Researcher: A glutamate on a helix, beside a strand rich in leucine and isoleucine, marks the site on our target, a bacterial YlxP-like protein.

The target is: MKNNTCIIGSLVFEIEIPDAFSLKEKRRVLNSLKTKIKNKFNVSISEIGEKDIWNRSVLAVVTVSDSRNFVDEILQKVVNFFENFAYINILSIREEIL

The starting nanobody, numbered sequentially rather than by an antibody scheme, is: EVQLVESGGGLVQPGGSLRLSCTTSTSIRSIILMGWYRQAPGKQRELVASITGGGKKGYADSMKGRFTISRDNARNTVFLEMNNLTTEDTAVYYCNAIKREPSGGLGSYWGQGTQVTVSS

Here is the predicted structure of the unmutated complex.
């Protein structure tokens, strides 16, 4: 039996949303970010923490591939996207590749 | 491998100022995110400030207005300027670097920490 390669990569971002002064404004920023990420990359993204804090969020991003190099490349592109997204500041990044 | 060396800690009176430095063994331009964290006795390590390779800065809410993170690419150094210090700022301050590894994935590197003590 051939073994199939399955590489799972994940990122957890802690972010600041400095111009959000309500949960509604926060959700607008996060929905824009999530939509653009999902449209550009083969990833799943979800808010996993600080849901009730107006100017903070914890976001998880996950991808899967048969290629370690492809997973690394996608995760790098996601980090670059977060860095260049104008409405947020990055507080911390954690990455895991399985 | 990234080595981080913190300096600038010490004893200071309330209302005083300190400037912490963190020098890296590799080009700071290749580091995705640099951060300052602190840990007071009996408390969890907490984020103070962070700065990306592109210079985008983030701060914990309690630090805004008093603390400033900055970087000097030529010296491979990140700074934390701390003003109007209080006894609640007493902690060990740690530098953290997040770097894309040549082998793939992200590495997270920590310095040994520098003690900041705010006391009369």
């Amino acid at each position: 039996m051939k073994n199939n390669t399955c590489i799972i990569g994940s990122l957890v971002f802690e972010i600041e949303i400095p111009d959000a002064f309500s949960l509604k404004e926060k959700r607008r920023v996060l929905n824009s970010l999530k939509t653009k990420i999902k449209n550009k990359f083969n990833v799943s993204i979800s808010e996993i923490g600080e849901k009730d804090i107006w100017n903070r969020s914890v976001l998880a991003v996950v991808t899967v591939s048969d290629s370690r190099n492809f997973v690394d490349e996608i995760l790098q592109k996601v980090v670059n996207f977060f860095e260049n997204f104008a409405y947020i500041n990055i507080l911390s990044i954690r990455e895991e590749i399985l | 491998e990234v080595q981080l060396v913190e300096s600038g800690g010490g004893l200071v009176q309330p209302g005083g100022s300190l400037r912490l430095s963190c020098t890296t063994s590799t080009s700071i331009r290749s580091i995705i995110l640099m951060g300052w964290y602190r840990q007071a006795p009996g408390k969890q390590r907490e984020l103070v400030a962070s700065i990306t390779g592109g210079g985008k800065k983030g701060y914990a809410d309690s630090m805004k207005g008093r603390f400033t993170i900055s970087r000097d690419n030529a010296r491979n150094t990140v700074f934390l300027e701390m003003n109007n210090l209080t006894t609640e700022d007493t902690a060990v301050y740690y530098c953290n670097a997040i770097k894309r590894e040549p082998s793939g994935g992200l590495g997270s590197y920590w310095g040994q920490g520098t003690q900041v003590t705010v006391s009369s």

Modeller: None of these binders has been made or tested; structures and outcomes alike are predictions.

Researcher: Tyrosine in place of the binder's Arg100, in CDR3: good or bad idea?

Modeller: Neither; predicted binding holds steady. Tyrosine still rests against target Gln76 but gives up the salt bridge to Glu95, suggesting that bridge is dispensable. Arginine stays.

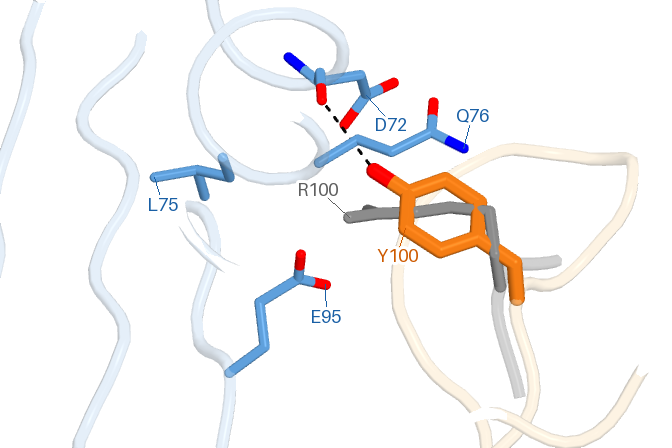
Tyrosine (orange) in place of Arg100 (gray), with target Gln76 and Glu95 (blue). These views use one predicted model apiece and draw its polar contacts as dashes; the text follows the consensus of the predictions, so the two can differ.

Researcher: Does phenylalanine in place of Arg100, with aspartate in place of Ser108, weaken binding?

Modeller: Yes, greatly, in the prediction. Position 108 had no steady target contact, and the mutant has no reliable placement, so contacts cannot explain the loss.

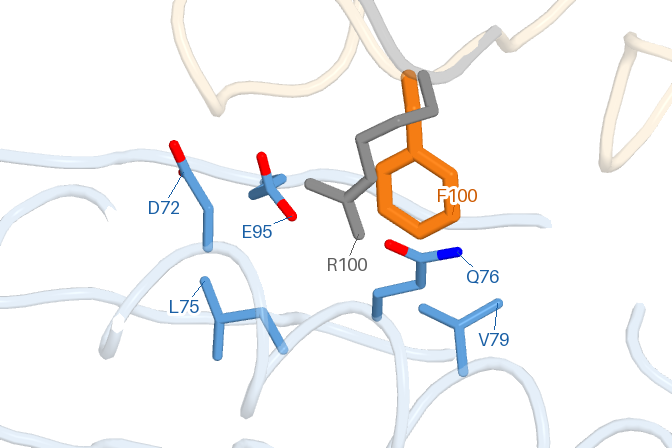
Phenylalanine in place of Arg100, overlaid on the earlier pose by target Gln76.

Researcher: How do alanine in place of Gly58 and glutamate in place of Gly105 alter the interaction?

Modeller: It is predicted to diminish. Alanine meets target Asn89 and Leu91, and glutamate pairs with Arg68, but the backbone hydrogen bond to Asp72 goes, as does binder Thr52's contact with target Ile90.

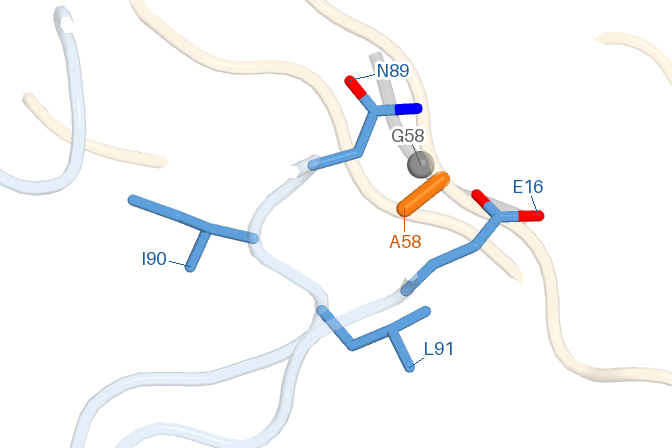
Alanine in place of Gly58, with target Asn89 and Leu91.

Researcher: How does leucine in place of Ile32, with asparagine in place of Leu106, stack up?

Modeller: Behind the start, as modelled. Both reach target Ile93, but elsewhere the binder loses packing on target Ile90 and hydrogen bonds to Leu91 and Arg56, which may outweigh the gains.

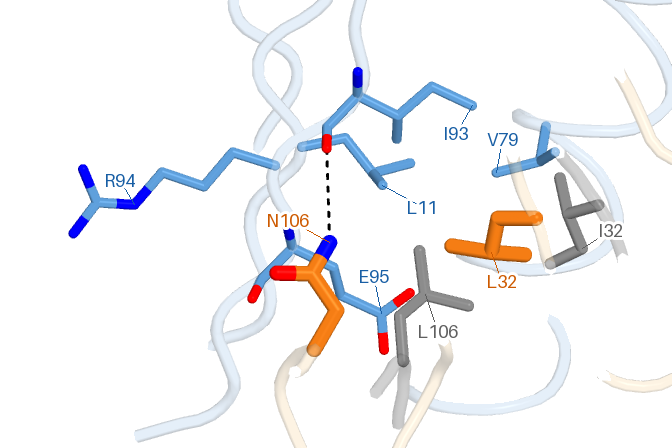
Leucine and asparagine in place of Ile32 and Leu106, with target Ile93.

Researcher: Is affinity gained or lost with glutamate in place of Leu33, histidine in place of Gly104 and asparagine in place of Leu106?

Modeller: Predicted affinity falls steeply, and no dependable pose emerges. Leu33, in CDR1, lay against target Ile90 and Ile93, where a charge probably fits poorly, though any of the substitutions could contribute.

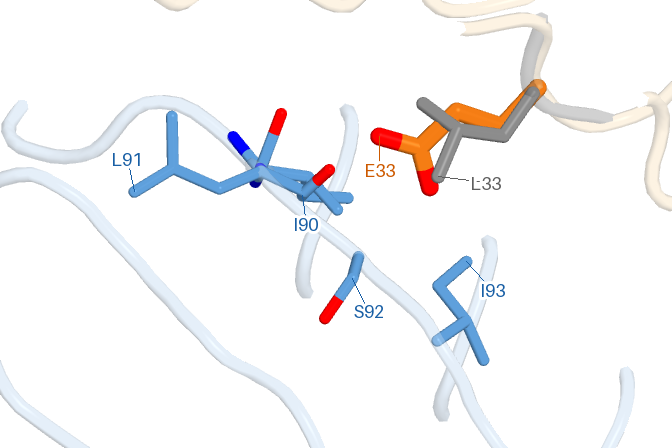
Glutamate in place of Leu33, overlaid on the earlier pose by target Ile90 and Ile93.

Researcher: Phenylalanine in place of Arg100, alone: good or bad idea?

Modeller: Good; predicted affinity rises, making this the best design so far. The ring trades the salt bridge for contact with target Leu75 and Val79, a greasy helix face, while binder Leu106 gains packing too. That implicates Asp108 in the earlier pairing.

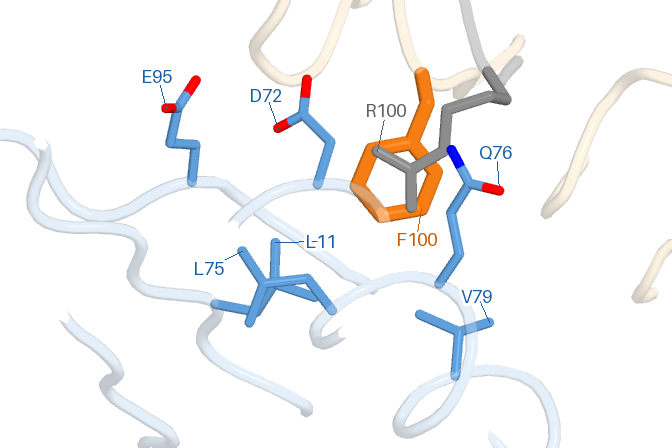
Phenylalanine in place of Arg100, with target Leu75, Gln76 and Val79.

Researcher: Do threonine in place of Gly53, asparagine in place of Lys56 and serine in place of Gly105 weaken binding?

Modeller: Yes, a large drop is predicted. Lysine, in CDR2, hydrogen-bonded to the target backbone at Glu83, Phe85 and Ile88; asparagine seems too short. The binder's other bonds to Glu83, and position 105's to Asp72, also vanish.

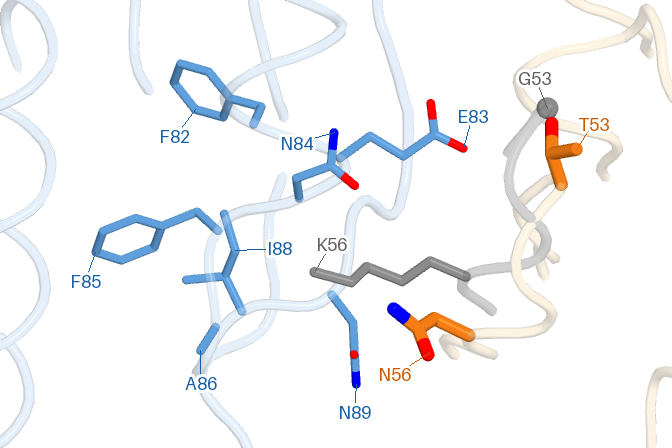
Threonine and asparagine in place of Gly53 and Lys56, with target Glu83 and Ile88.

Researcher: How do isoleucine in place of Leu33 and valine in place of Ile98 alter the interaction?

Modeller: It is enhanced in the prediction, and both carry forward. Ile33 keeps leucine's partners and Val98 only grazes the target, but binder Ile32 and Lys56 gain packing, perhaps reflecting a snugger fit.

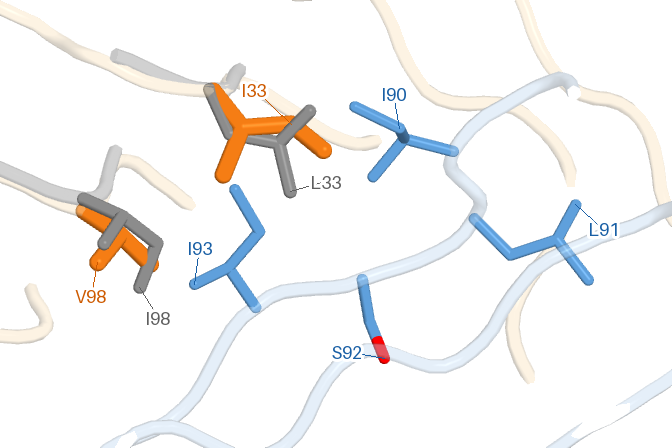
Isoleucine and valine in place of Leu33 and Ile98, with target Ile90 and Ile93.

Researcher: How do asparagine in place of Gly53, isoleucine in place of Lys57 and arginine in place of Phe100 compare with the best design so far?

Modeller: Behind it on predicted binding. The binder regains a hydrogen bond to target Asn89 and the bridge to Glu95, but loses the ring's hold on Leu75 and Val79, plus some CDR1 packing.

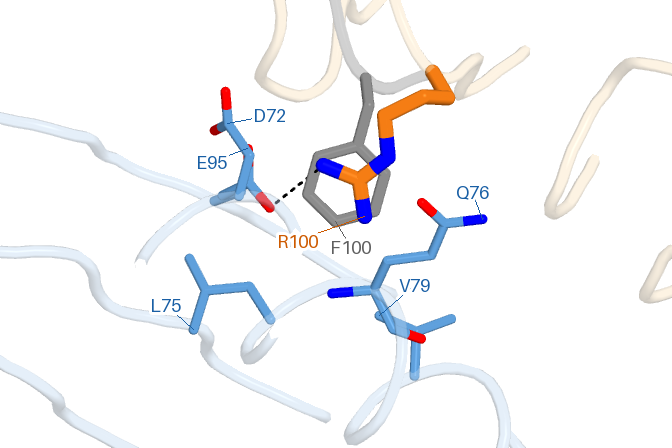
Arginine in place of Phe100, with target Leu75, Val79 and Glu95.

Researcher: Is affinity gained or lost with asparagine in place of Gly53, arginine in place of Phe100 and tryptophan in place of Leu106?

Modeller: Gained, as computed, and all three are kept. Tryptophan takes over target Leu75, Gln76 and Val79 and hydrogen-bonds to Asp72, while arginine moves against Asp72 and Glu73. The broad indole is the likeliest cause, though no mutant isolates it.

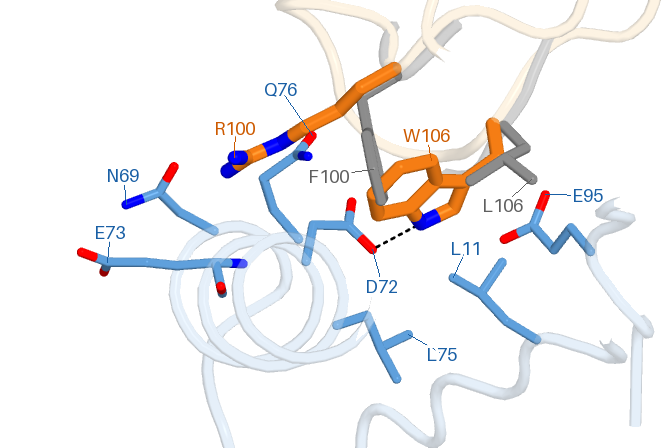
Arginine and tryptophan in place of Phe100 and Leu106, with target Asp72 and Leu75.

Researcher: Tyrosine in place of Ile33: good or bad idea?

Modeller: Bad; predicted binding drops sharply. Tyrosine bonds to the backbone of target Leu91 but leaves Ile90. The ring is probably too bulky for this spot on the strand.

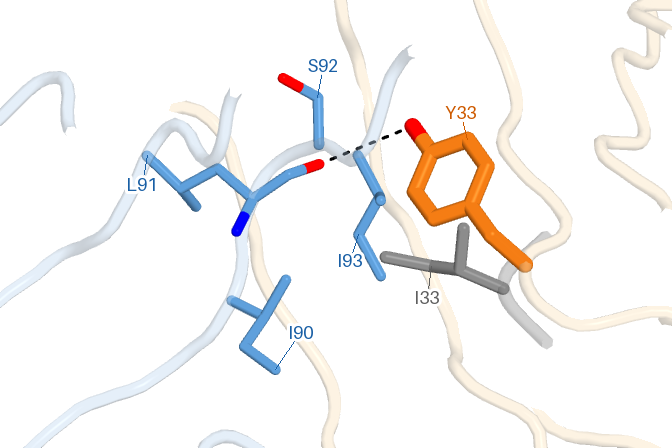
Tyrosine in place of Ile33, with target Ile90 and Leu91.

Researcher: Does valine in place of Ile32, with asparagine in place of Ile33, weaken binding?

Modeller: Yes, severely in the model, leaving the pose uncertain. Both isoleucines touched target Ile93; shortening one and making the other polar plausibly strips its hydrophobic cover.

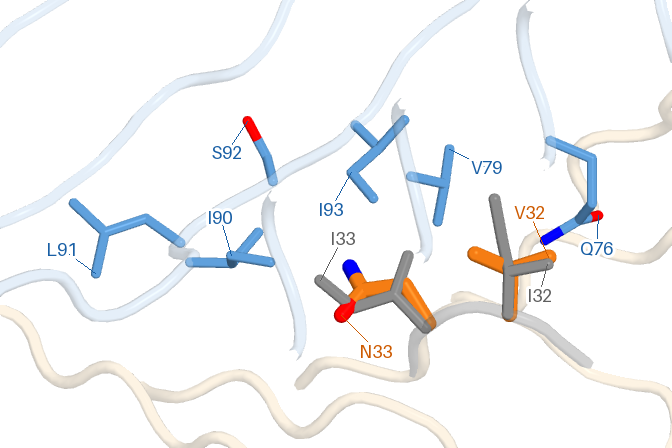
Valine and asparagine in place of Ile32 and Ile33, overlaid on the earlier pose by target Ile93.

Researcher: How do asparagine in place of Ser50 and proline in place of Gly105 alter the interaction?

Modeller: The predicted interaction is greatly diminished, with no settled arrangement. Serine bonded to the backbone of target Ile90 and Leu91, and glycine to Asp72. Asparagine is larger and proline restricts the backbone, so either could interfere.

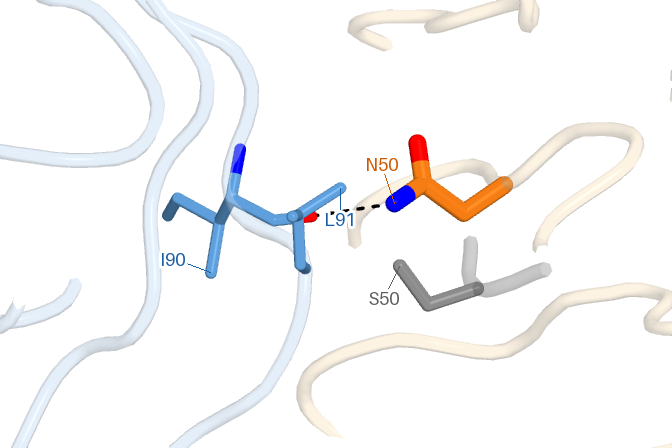
Asparagine in place of Ser50, with target Ile90 and Leu91.

Researcher: How does tyrosine in place of Ser50 stack up?

Modeller: Far behind on predicted binding, and it cannot be placed reliably. Serine's small hydroxyl sits right against the target strand, apparently leaving no room for a ring.

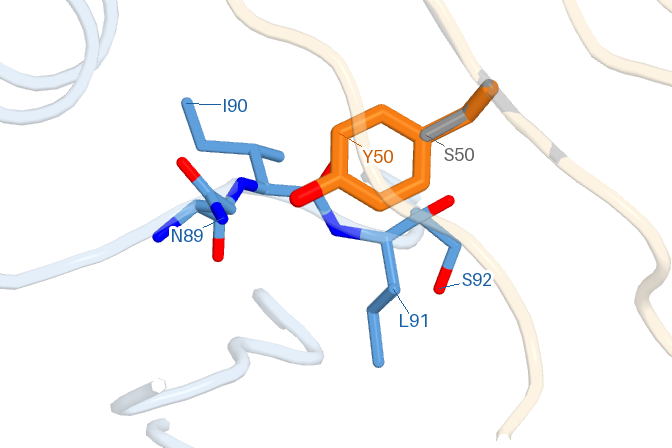
Tyrosine in place of Ser50, overlaid on the earlier pose by target Ile90 and Leu91.

Researcher: Is affinity gained or lost with histidine in place of Gly55, glutamate in place of Gly104 and leucine in place of Trp106?

Modeller: A heavy loss is expected. Histidine and glutamate hardly reach the target, while leucine keeps only target Glu95. Uncovering Leu75 and Val79 probably matters, although the substitutions are not separated.

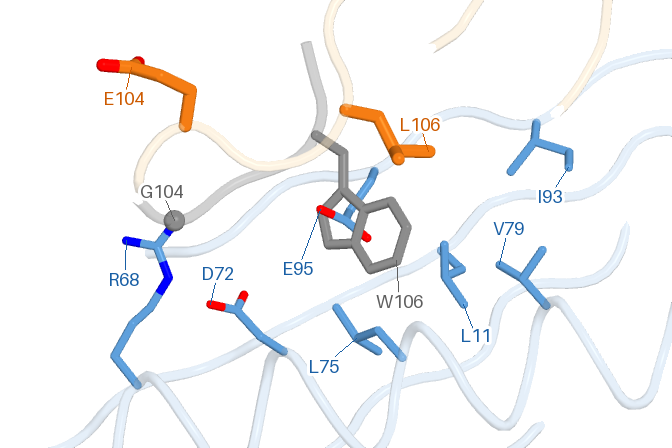
Glutamate and leucine in place of Gly104 and Trp106, with target Arg68, Leu75 and Glu95.

Researcher: Tyrosine in place of Arg100, now alongside Trp106: good or bad idea?

Modeller: Bad; modelled binding drops. Tyrosine bonds to target Asp72, but binder Gly105 loses its own bond there and CDR1 loses packing. This substitution was neutral earlier, so its surroundings seem to matter.

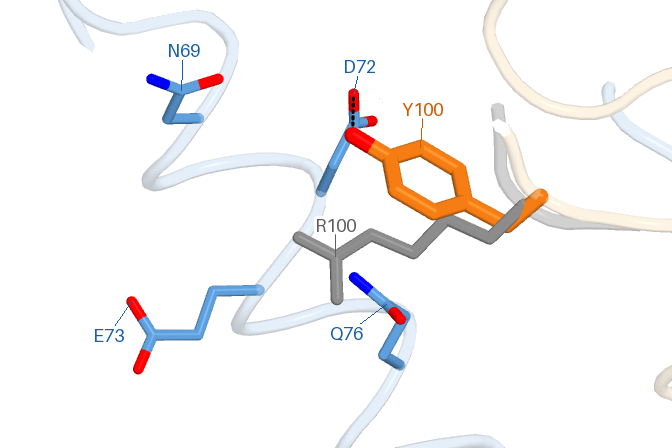
Tyrosine in place of Arg100, with target Asp72 and Gln76.

Researcher: Does aspartate in place of Ile33 weaken binding?

Modeller: Yes, drastically by prediction, with no trustworthy pose. Burying a carboxylate against target Ile90 and Ile93 would likely cost its hydration while offering no partner charge.

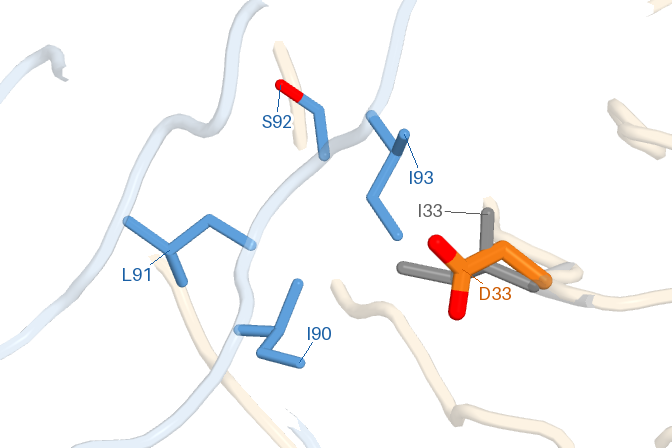
Aspartate in place of Ile33, overlaid on the earlier pose by target Ile90 and Ile93.

Researcher: How do tyrosine in place of Ser50, histidine in place of Thr52 and tyrosine in place of Gly104 alter the interaction?

Modeller: It is computed to be far weaker, its geometry unresolved. Threonine's bond to target Glu83 is at risk, but Tyr50 alone was already very damaging, so the others cannot be judged.

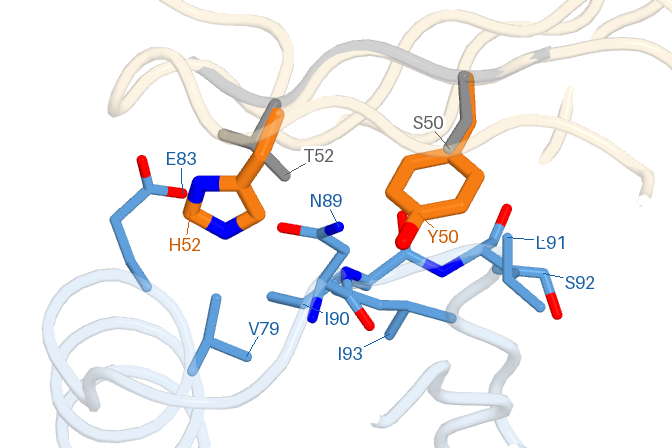
Tyrosine and histidine in place of Ser50 and Thr52, overlaid on the earlier pose by target Glu83 and Ile90.

Researcher: How does glycine in place of Thr52, with arginine in place of Lys56, compare?

Modeller: Far behind in predicted binding, without a convincing pose. Glycine removes the hydroxyl that met target Glu83, and arginine's flat tip may not fit the backbone oxygens around lysine's compact one. Either could be responsible.

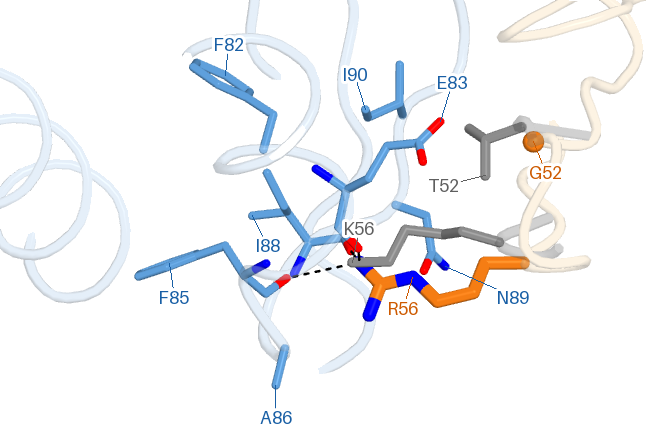
Glycine and arginine in place of Thr52 and Lys56, with target Phe82, Glu83 and Ile88.

Researcher: Which design is best overall?

Modeller: The one carrying Ile33, Asn53, Val98 and Trp106, with Arg100 restored. It is predicted to bind far better than the start, with a confidently modelled interface.

Its sequence is: EVQLVESGGGLVQPGGSLRLSCTTSTSIRSIIIMGWYRQAPGKQRELVASITNGGKKGYADSMKGRFTISRDNARNTVFLEMNNLTTEDTAVYYCNAVKREPSGGWGSYWGQGTQVTVSS

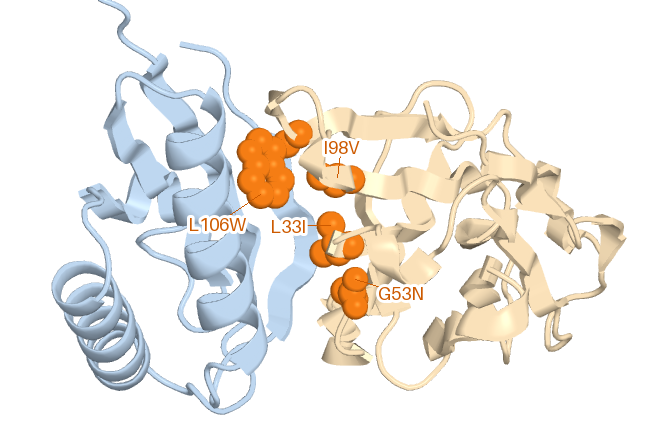
The final complex, target pale blue and binder pale orange, with side chains changed from the start as orange spheres.

Researcher: What does this target want from a binder?

Modeller: The predictions favor an aliphatic side chain at binder position 33, against target Ile90 and Ile93, and a CDR3 aromatic over target Leu75 and Val79, from Phe100 or, in the best design, Trp106. They favor keeping the binder's hydrogen bonding: small Ser50 at the strand, Thr52 at target Glu83, Lys56 reaching the backbone nearby, and Gly105 at target Asp72. They disfavor charge or a ring at position 33 and bulk at position 50, and added polar contacts do not seem to repay lost packing.